# Binder edits against a PLAT domain-containing protein

Target, a PLAT domain-containing protein: MKKDLPENIVQNITIAVILESESPESKIWNVYLINEKNQEIQNVLVTSKGYGEKDGVQVQTSTLRHFIGNVGAHSFDKIEAIDEEVFGLTNEYWLSFYIDNIIYDKKYIFLPESIIEGNLILVPVVNKLGVIIGGMN

Starting minibinder: MLSAAEMFEYILRRVLEESGNPEADRVVKGKAQEVLEAVKQGLDEKGEEEAFKIAIDQALSELAELAITDKKLHRLVIEFRREYYQ

Predicted structure:
């Protein structure tokens, strides 16, 4: 029975889309994993894919796998660059990591229209403007 | 600024009143029950704040997945995330 083991709740791990840089002609966006825990997380793996509708046609991006490794306490790492062309899609990030021998995972869903200027905030730890998809203080 | 308890109650009320989605209703009612049971175990103010923050994050994650195919819930989740993370 699955209830013989406690649920492994992901806490204090944020995924955010960050405005890395901006010029009058272009913007550079990156997706970041932010570890706000007081301890390292290990064997971090992030899988990303986008899907939805563009111009009346169903589309799906490639599935990308990012083997990040270890991320220290109060640290961050770049998962991938993200193109504005996919902001109209659902973008799904599936995180897994270990602490000791216990695996944790969580799905973060980046809904269409989430990246607009009205939603940009100063993202903690990274100290750049962005949109937080999920995480806890 | 809303406390975590106030933010959770706001999400619960908006989903039940506006979503018209039985699965979304089940999500928020389930999280409400889980928080209520955690609080009954005698949490202090800090523990209660943490319990509500966990419930919000889990609810928003599950609601976001449902929102993939539900435009009204989609609008609500974007609003909730904007309210909560600002």
């Amino acid at each position: 029975m699955k209830k013989d083991l406690p649920e492994n709740i992901v806490q204090n791990i944020t995924i955010a889309v960050i405005l890395e840089s901006e010029s009058p002609e272009s913007k550079i966006w990156n997706v970041y994993l932010i570890n706000e825990k007081n301890q390292e997380i290990q064997n971090v793996l992030v899988t990303s894919k986008g899907y939805g509708e563009k111009d009346g046609v169903q589309v799906q991006t490639s599935t990308l796998r990012h083997f990040i490794g270890n991320v220290g306490a109060h640290s961050f790492d770049k998962i991938e660059a993200i193109d504005e062309e996919v902001f109209g899609l659902t973008n799904e990030y599936w995180l897994s990591f270990y602490i000791d021998n216990i695996i944790y995972d969580k799905k973060y869903i980046f809904l269409p229209e989430s990246i607009i200027e009205g939603n940009l905030i100063l993202v903690p730890v990274v100290n750049k403007l962005g949109v937080i998809i999920g995480g806890m203080n | 600024m809303l406390s975590a308890a106030e933010m959770f109650e706001y999400i619960l009320r908006r989903v039940l009143e506006e979503s018209g989605n039985p699965e979304a209703d089940r999500v928020v009612k389930g999280k409400a029950q889980e928080v209520l049971e955690a609080v009954k175990q005698g949490l202090d103010e800090k523990g209660e704040e943490e319990a509500f923050k966990i419930a919000i994050d889990q609810a928003l994650s599950e609601l976001a997945e449902l929102a993939i195919t539900d435009k009204k819930l989609h609008r609500l989740v974007i609003e909730f995330r904007r309210e909560y993370y600002q």

Nothing was measured experimentally; all structures and effects on binding were computed.

Trial 1. Introduced into the starting binder, I78Y and R82E gave a far lower predicted affinity. On binder helix 4, I78 had rested against target E113, and R82 had grazed target G118 and N119. The variant could not be placed reliably on the target, and the effect of the larger ring could not be separated from that of the charge reversal.

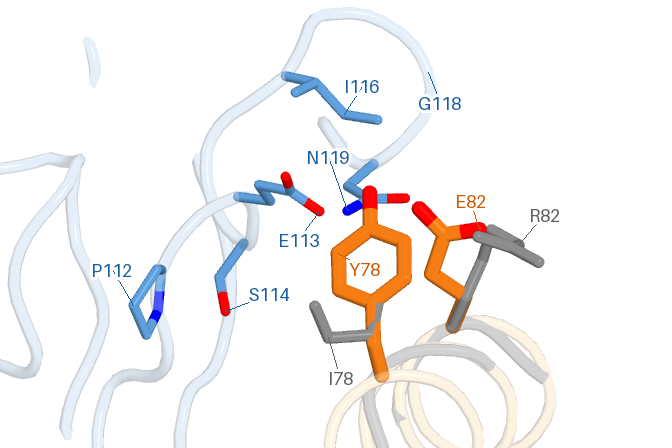
I78Y and R82E overlaid on the earlier pose near target E113, G118 and N119, with old side chains gray, new ones orange and target residues blue. Only one of the repeated predictions is pictured each time, with dashes for its possible hydrogen bonds; only those that persist from model to model count as bonds in the text.

Trial 2. Here Q58M and H74Y sharply lowered predicted binding. Q58, on binder helix 3, had only brushed target I9, whereas H74, on helix 4, had lain against target L111 and P112 and hydrogen-bonded to the P112 backbone. Position 74 thus had more to lose, but no dependable complex emerged to show which edit mattered.

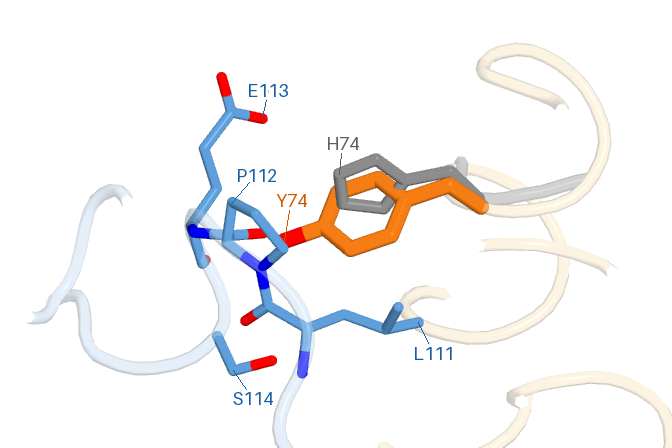
H74Y overlaid on the earlier pose, beside target L111 and P112.

Trial 3. With D57E and E65K, modelled binding went down steeply. These acidic residues of helix 3 had formed salt bridges, D57 with target K106 and E65 with target K107, and D57 had also hydrogen-bonded to the backbone of target G135. The variant's placement was uncertain. A lysine facing K107 plausibly turned attraction into repulsion, though the longer acid at 57 may also have contributed.

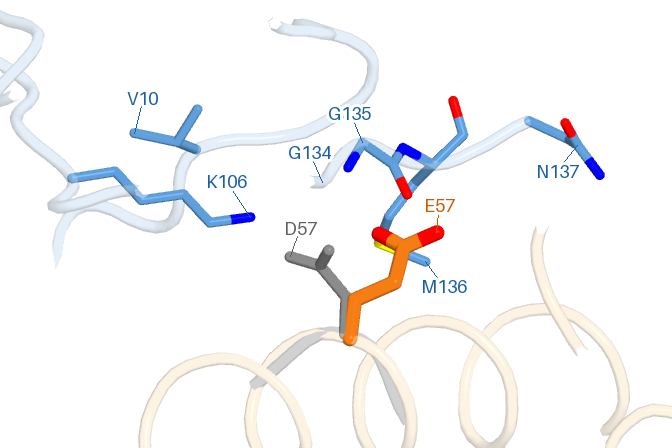
D57E overlaid on the earlier pose, near target K106 and G135.

Trial 4. Incorporating D57W, H74I and Y85F was predicted to reduce affinity greatly. The edits removed the charge paired with target K106, the histidine beside target P112, and the hydroxyl of Y85, a helix 4 residue that had sat against target I132 and G134. With no credible bound structure, the loss could not be assigned to any one of them.

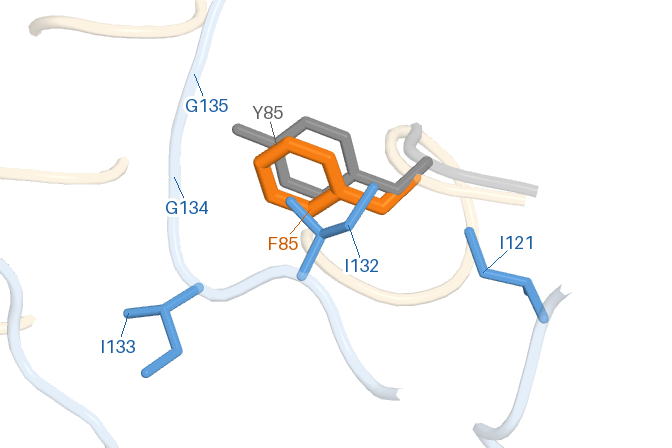
Y85F overlaid on the earlier pose, near target I132, I133 and G134.

Trial 5. I78R alone was a large loss for predicted binding. Although I78 had touched target E113, an arginine that might have paired with that acid left the binder without a well-defined position. Together with trial 1, this suggested that a compact hydrophobic side chain suited the site better than a long or bulky one.

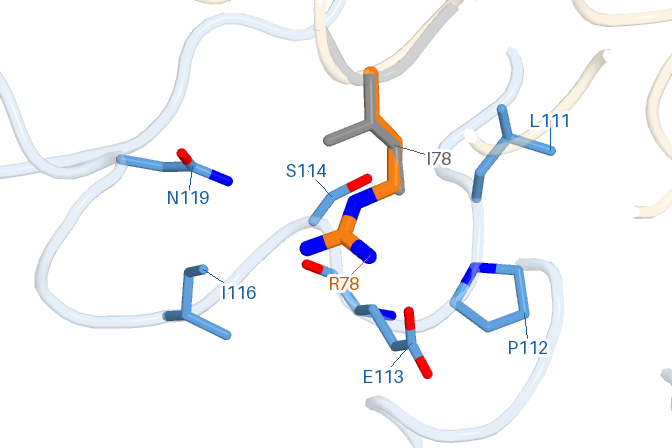
I78R overlaid on the earlier pose, near target L111, E113 and S114.

Trial 6. Introduced together, K53F, A64L and I68Y severely compromised the computed affinity. Along helix 3, K53 had skimmed target N137, A64 had lightly touched target I109 and L111, and I68 had nestled against target Y51 and I109. No reliable arrangement was found for the variant. Crowding around I109 by the larger side chains was one possible cause.

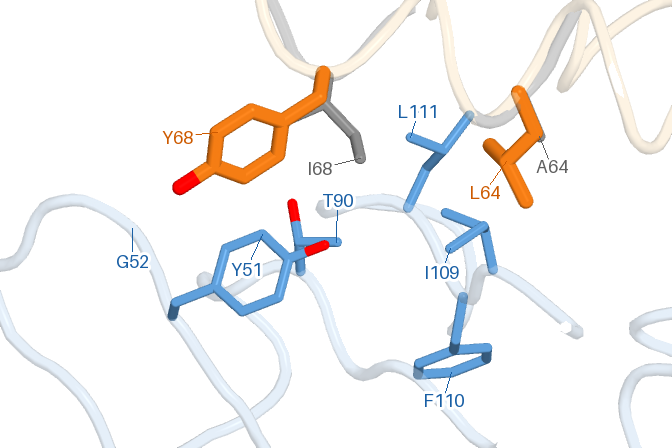
I68Y and A64L overlaid on the earlier pose, near target Y51, I109 and L111.

Trial 7. Here E50V and E65L lowered expected binding by a wide margin. E50, on helix 3, had made no lasting contact with the target, while E65 had paired with target K107. Leucine could not supply that salt bridge, making it the likelier cause, although the edits were not separated and the new binding geometry was unresolved.

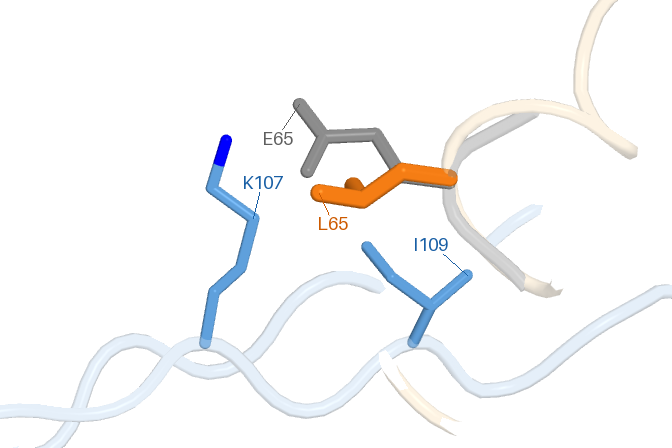
E65L overlaid on the earlier pose, beside target K107 and I109.

Trial 8. With I54Y, predicted binding went up greatly. On helix 3, I54 had leaned on target Q11, and the tyrosine lay against target I9 instead. Elsewhere, binder Y85 gained contact with target I133, while binder D57 lost its hydrogen bond to the target G135 backbone. The ring may have helped by reaching a more hydrophobic partner. This variant replaced the starting design as the running best.

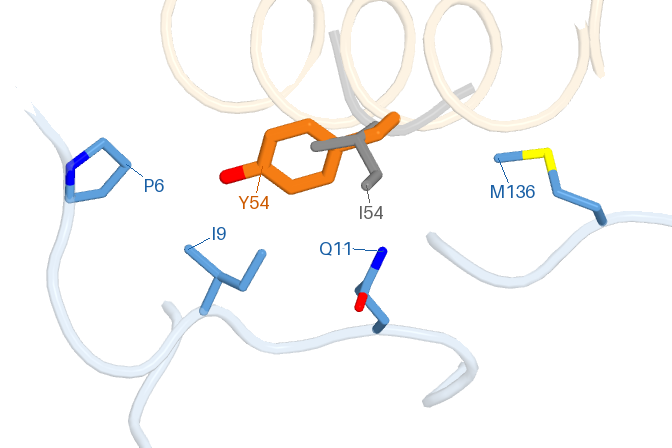
I54Y with target P6, I9, Q11 and M136.

Trial 9. Incorporating H74W into the running best was predicted to reduce affinity sharply. Like the histidine, the tryptophan met target L111 and P112 and hydrogen-bonded to the P112 backbone. The contacts therefore did not explain the loss, and the edit was not kept.

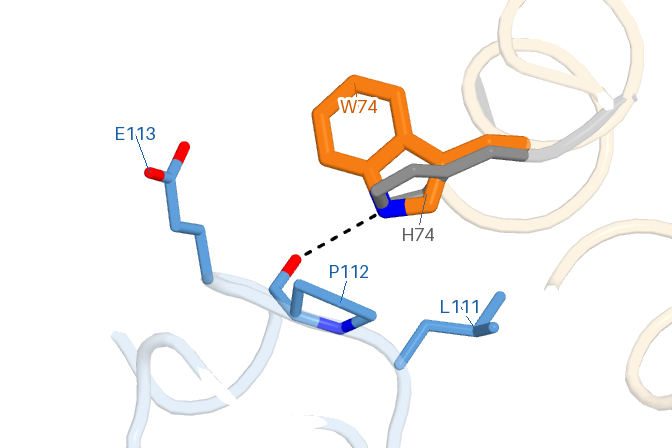
H74W beside target L111, P112 and E113.

Trial 10. The combination of A64K, E65D and A67M was a heavy loss for modelled binding. The helix 3 alanines had sat by target L111, and E65 had bridged to target K107 while touching target I109. The variant found no convincing placement. Aspartate kept the charge but may have been too short, and the long side chains may not have fitted where alanine had.

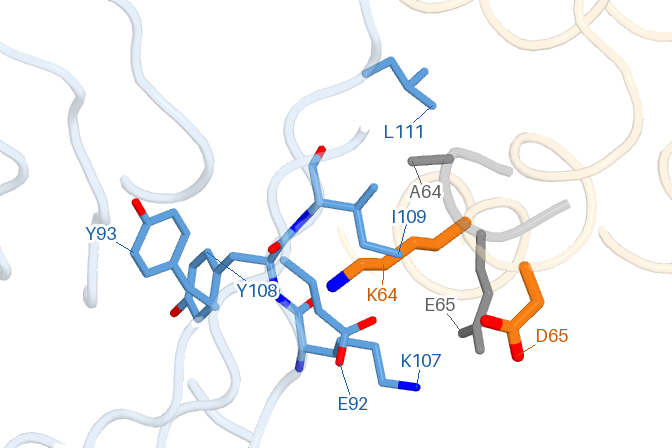
E65D and A64K overlaid on the earlier pose, near target K107, I109 and L111.

Trial 11. Introduced as a pair, E65K and H74R gave a much weaker predicted affinity. The binder's earlier contacts, from E65 to target K107 and I109 and from H74 to target L111 and P112, could no longer be traced in any trustworthy complex. As in trial 3, placing a positive charge opposite K107 was a plausible cause, and the effect of H74R itself remained unknown.

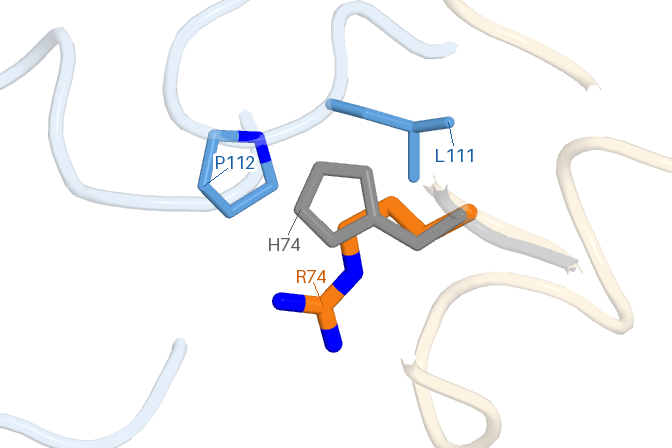
H74R overlaid on the earlier pose, beside target L111 and P112.

Trial 12. Here K53H and A64S strongly lowered computed binding. The histidine kept the lysine's contact with target M136, and the serine pressed more closely on target I109 and L111 than alanine had. However, R81 on binder helix 4 lost its hydrogen bond to the I109 backbone. A polar hydroxyl against these hydrophobic residues may have disturbed the fit, though A64S was not tried alone.

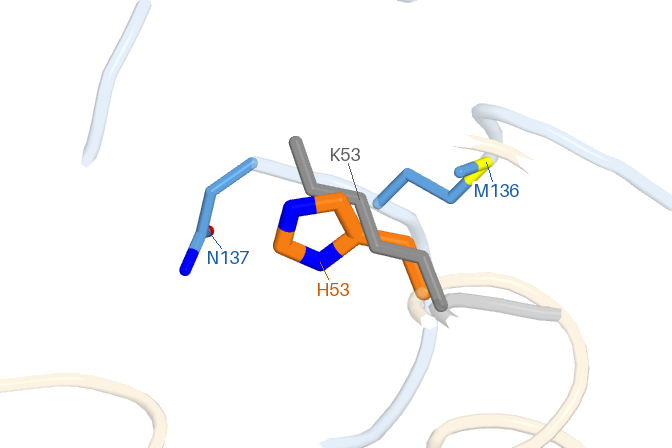
K53H beside target M136 and N137.

Trial 13. With Y84T and Y85F, expected binding fell a long way. On helix 4, Y84 had rested on target M136, which the threonine scarcely reached. Y85 had covered target I132, I133 and G134 and hydrogen-bonded to the G134 backbone, but the phenylalanine lay against M136 instead. Binder R81 also lost its bond to target I109. The Y85 hydroxyl may have been holding its ring in place.

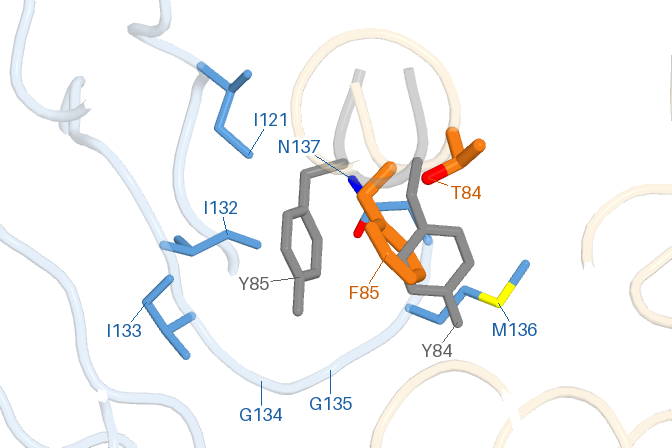
Y85F and Y84T near target I132, I133, G134 and M136.

Trial 14. Incorporating S61D, E65Y and Y84H greatly reduced the predicted affinity. On helix 3, S61 had hardly reached target K106, and the aspartate formed a salt bridge with it. Meanwhile, Y65 kept contact with target I109 but lost the bridge to target K107, and H84 no longer held target M136. The new charge pair apparently did not make up for what was removed.

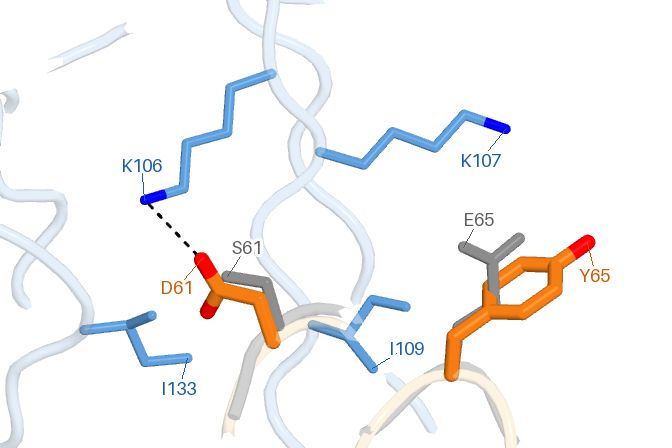
E65Y and S61D near target K106, K107 and I109.

Trial 15. A64M with H74F was a major loss for computed binding. Methionine added bulk where alanine had just touched target I109 and L111, and the phenylalanine side chain could not reproduce the histidine's hydrogen bond to target P112. The bound arrangement was too uncertain to show whether either change was responsible.

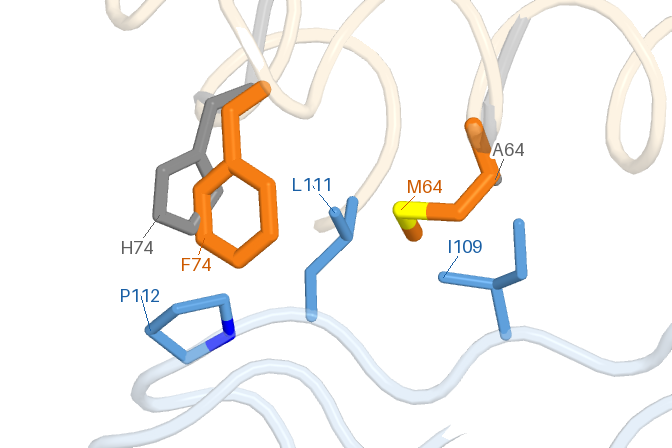
H74F and A64M overlaid on the earlier pose, near target I109, L111 and P112.

Trial 16. Introduced alone, Y85Q left the predicted affinity severely compromised. The tyrosine had spread over target I132, I133 and G134 and bonded to the G134 backbone, and without it the binder had no settled position. Glutamine could form hydrogen bonds but offered no broad, flat face, which suggested that the aromatic ring mattered against this strand.

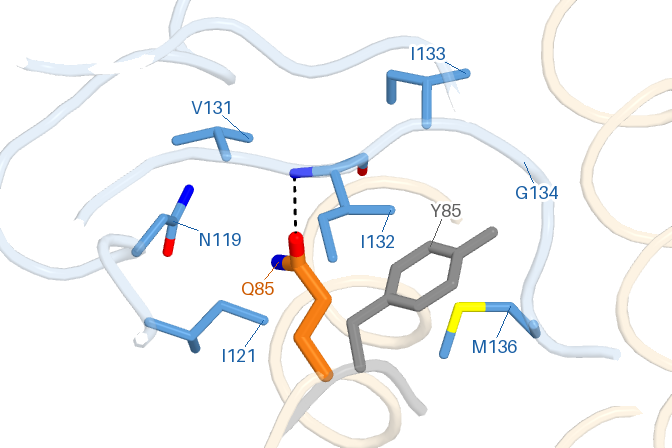
Y85Q near target I132, I133 and G134.

Trial 17. Here D57F and H74R raised predicted binding. Phenylalanine gave up the salt bridge with target K106 and instead lay against target K106, Y108 and G134. Arginine stayed on target L111 and P112, without the backbone hydrogen bond. Binder Q58 gained a hydrogen bond to K106, and binder I78 gained contact with L111. Burying a ring at 57 may have outweighed the lost polar contacts, although neither edit was isolated. Both joined I54Y in the running best.

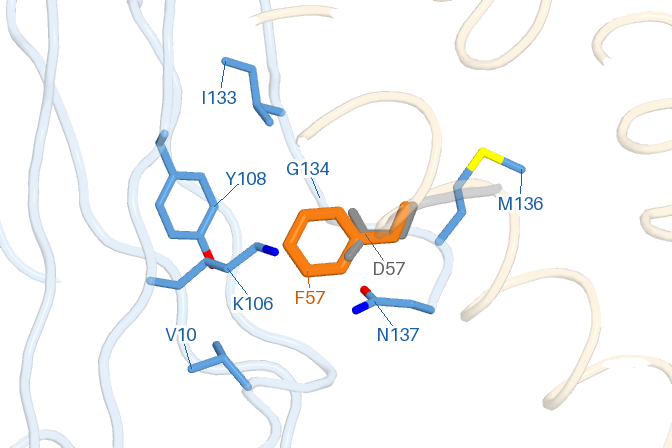
D57F among target K106, Y108 and G134.

Trial 18. With F57V, I68L and V77I, modelled binding dropped steeply. F57 had contacted target K106, Y108 and G134; I68 had fitted against target Y51, T90 and I109; and V77, on helix 4, had met target L111. All the replacements were hydrophobic, yet no reliable complex resulted, suggesting that size or shape mattered at one or more of these sites.

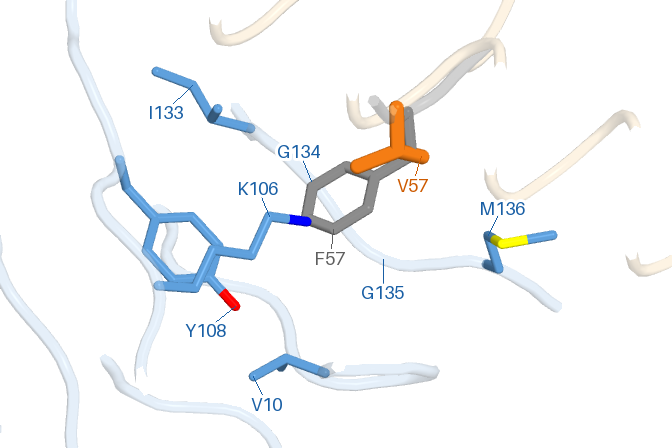
F57V near target K106, Y108 and G134.

Trial 19. Incorporating K29S, Y54I and F57W was predicted to boost affinity. Tryptophan kept the contacts with target K106, Y108 and G134, reached target I133, and hydrogen-bonded to the backbone of target V10. Binder S61 replaced Q58 as a hydrogen-bond partner of K106. Y54 had lain on target I9 and Q11, whereas the restored isoleucine only grazed Q11. Position 29, on helix 2, had no stable target contact before or after. The larger indole ring and its NH offered the likeliest explanation, but the edits were tried, and kept, only as a set.

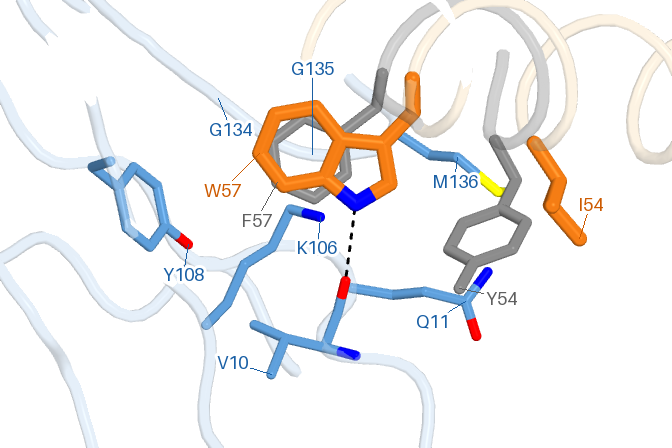
F57W and Y54I near target V10, Q11, K106, Y108 and G134.

The best design overall came from trial 19. It differed from the start by K29S, D57W and H74R, position 54 having returned to isoleucine. It was predicted to bind far better than the starting design, and its interface was modelled with confidence.

Final sequence: MLSAAEMFEYILRRVLEESGNPEADRVVSGKAQEVLEAVKQGLDEKGEEEAFKIAIWQALSELAELAITDKKLRRLVIEFRREYYQ

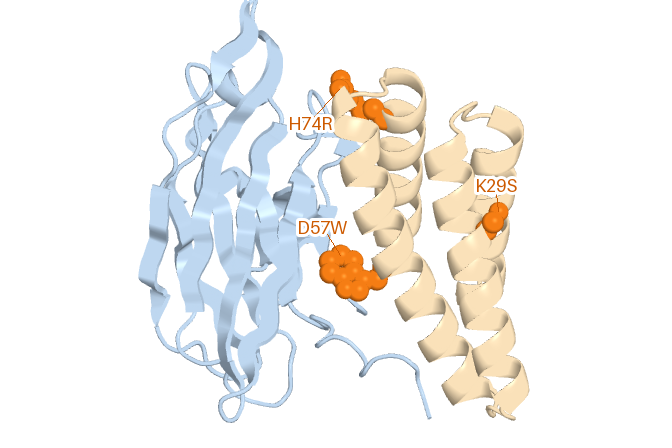
The whole final complex, with the target pale blue, the binder pale orange and the side chains that differ from the start as orange spheres.

The predictions favored an interface carried by binder helices 3 and 4. On helix 3, they favored a large aromatic residue at 57 against target K106, Y108 and G134, with tryptophan also bonding to the target V10 backbone. This depended on context, since the same tryptophan fared poorly alongside H74I and Y85F. Tyrosine at 54 helped while 57 was aspartate, but the best design did without it. That design kept S61 bonded to K106, glutamate at 65 paired with target K107, small alanines at 64 and 67, and isoleucine at 68 against target Y51, T90 and I109.

On helix 4, the predictions favored compact hydrophobic residues at 77 and 78 against target L111, arginine at 81 bonded to the I109 backbone, and tyrosine at 85, with both ring and hydroxyl, over target I132 to G134. Position 74 accommodated histidine or, alongside an aromatic 57, arginine, and binder R82 ended up hydrogen-bonded to target N119.

The clearest edits to avoid were H74W, I78R and Y85Q, each of which sharply lowered predicted binding on its own. Replacing E65, I68 or Y84, enlarging A64, or removing the Y85 hydroxyl was also disfavored every time, though only ever in combination with other edits.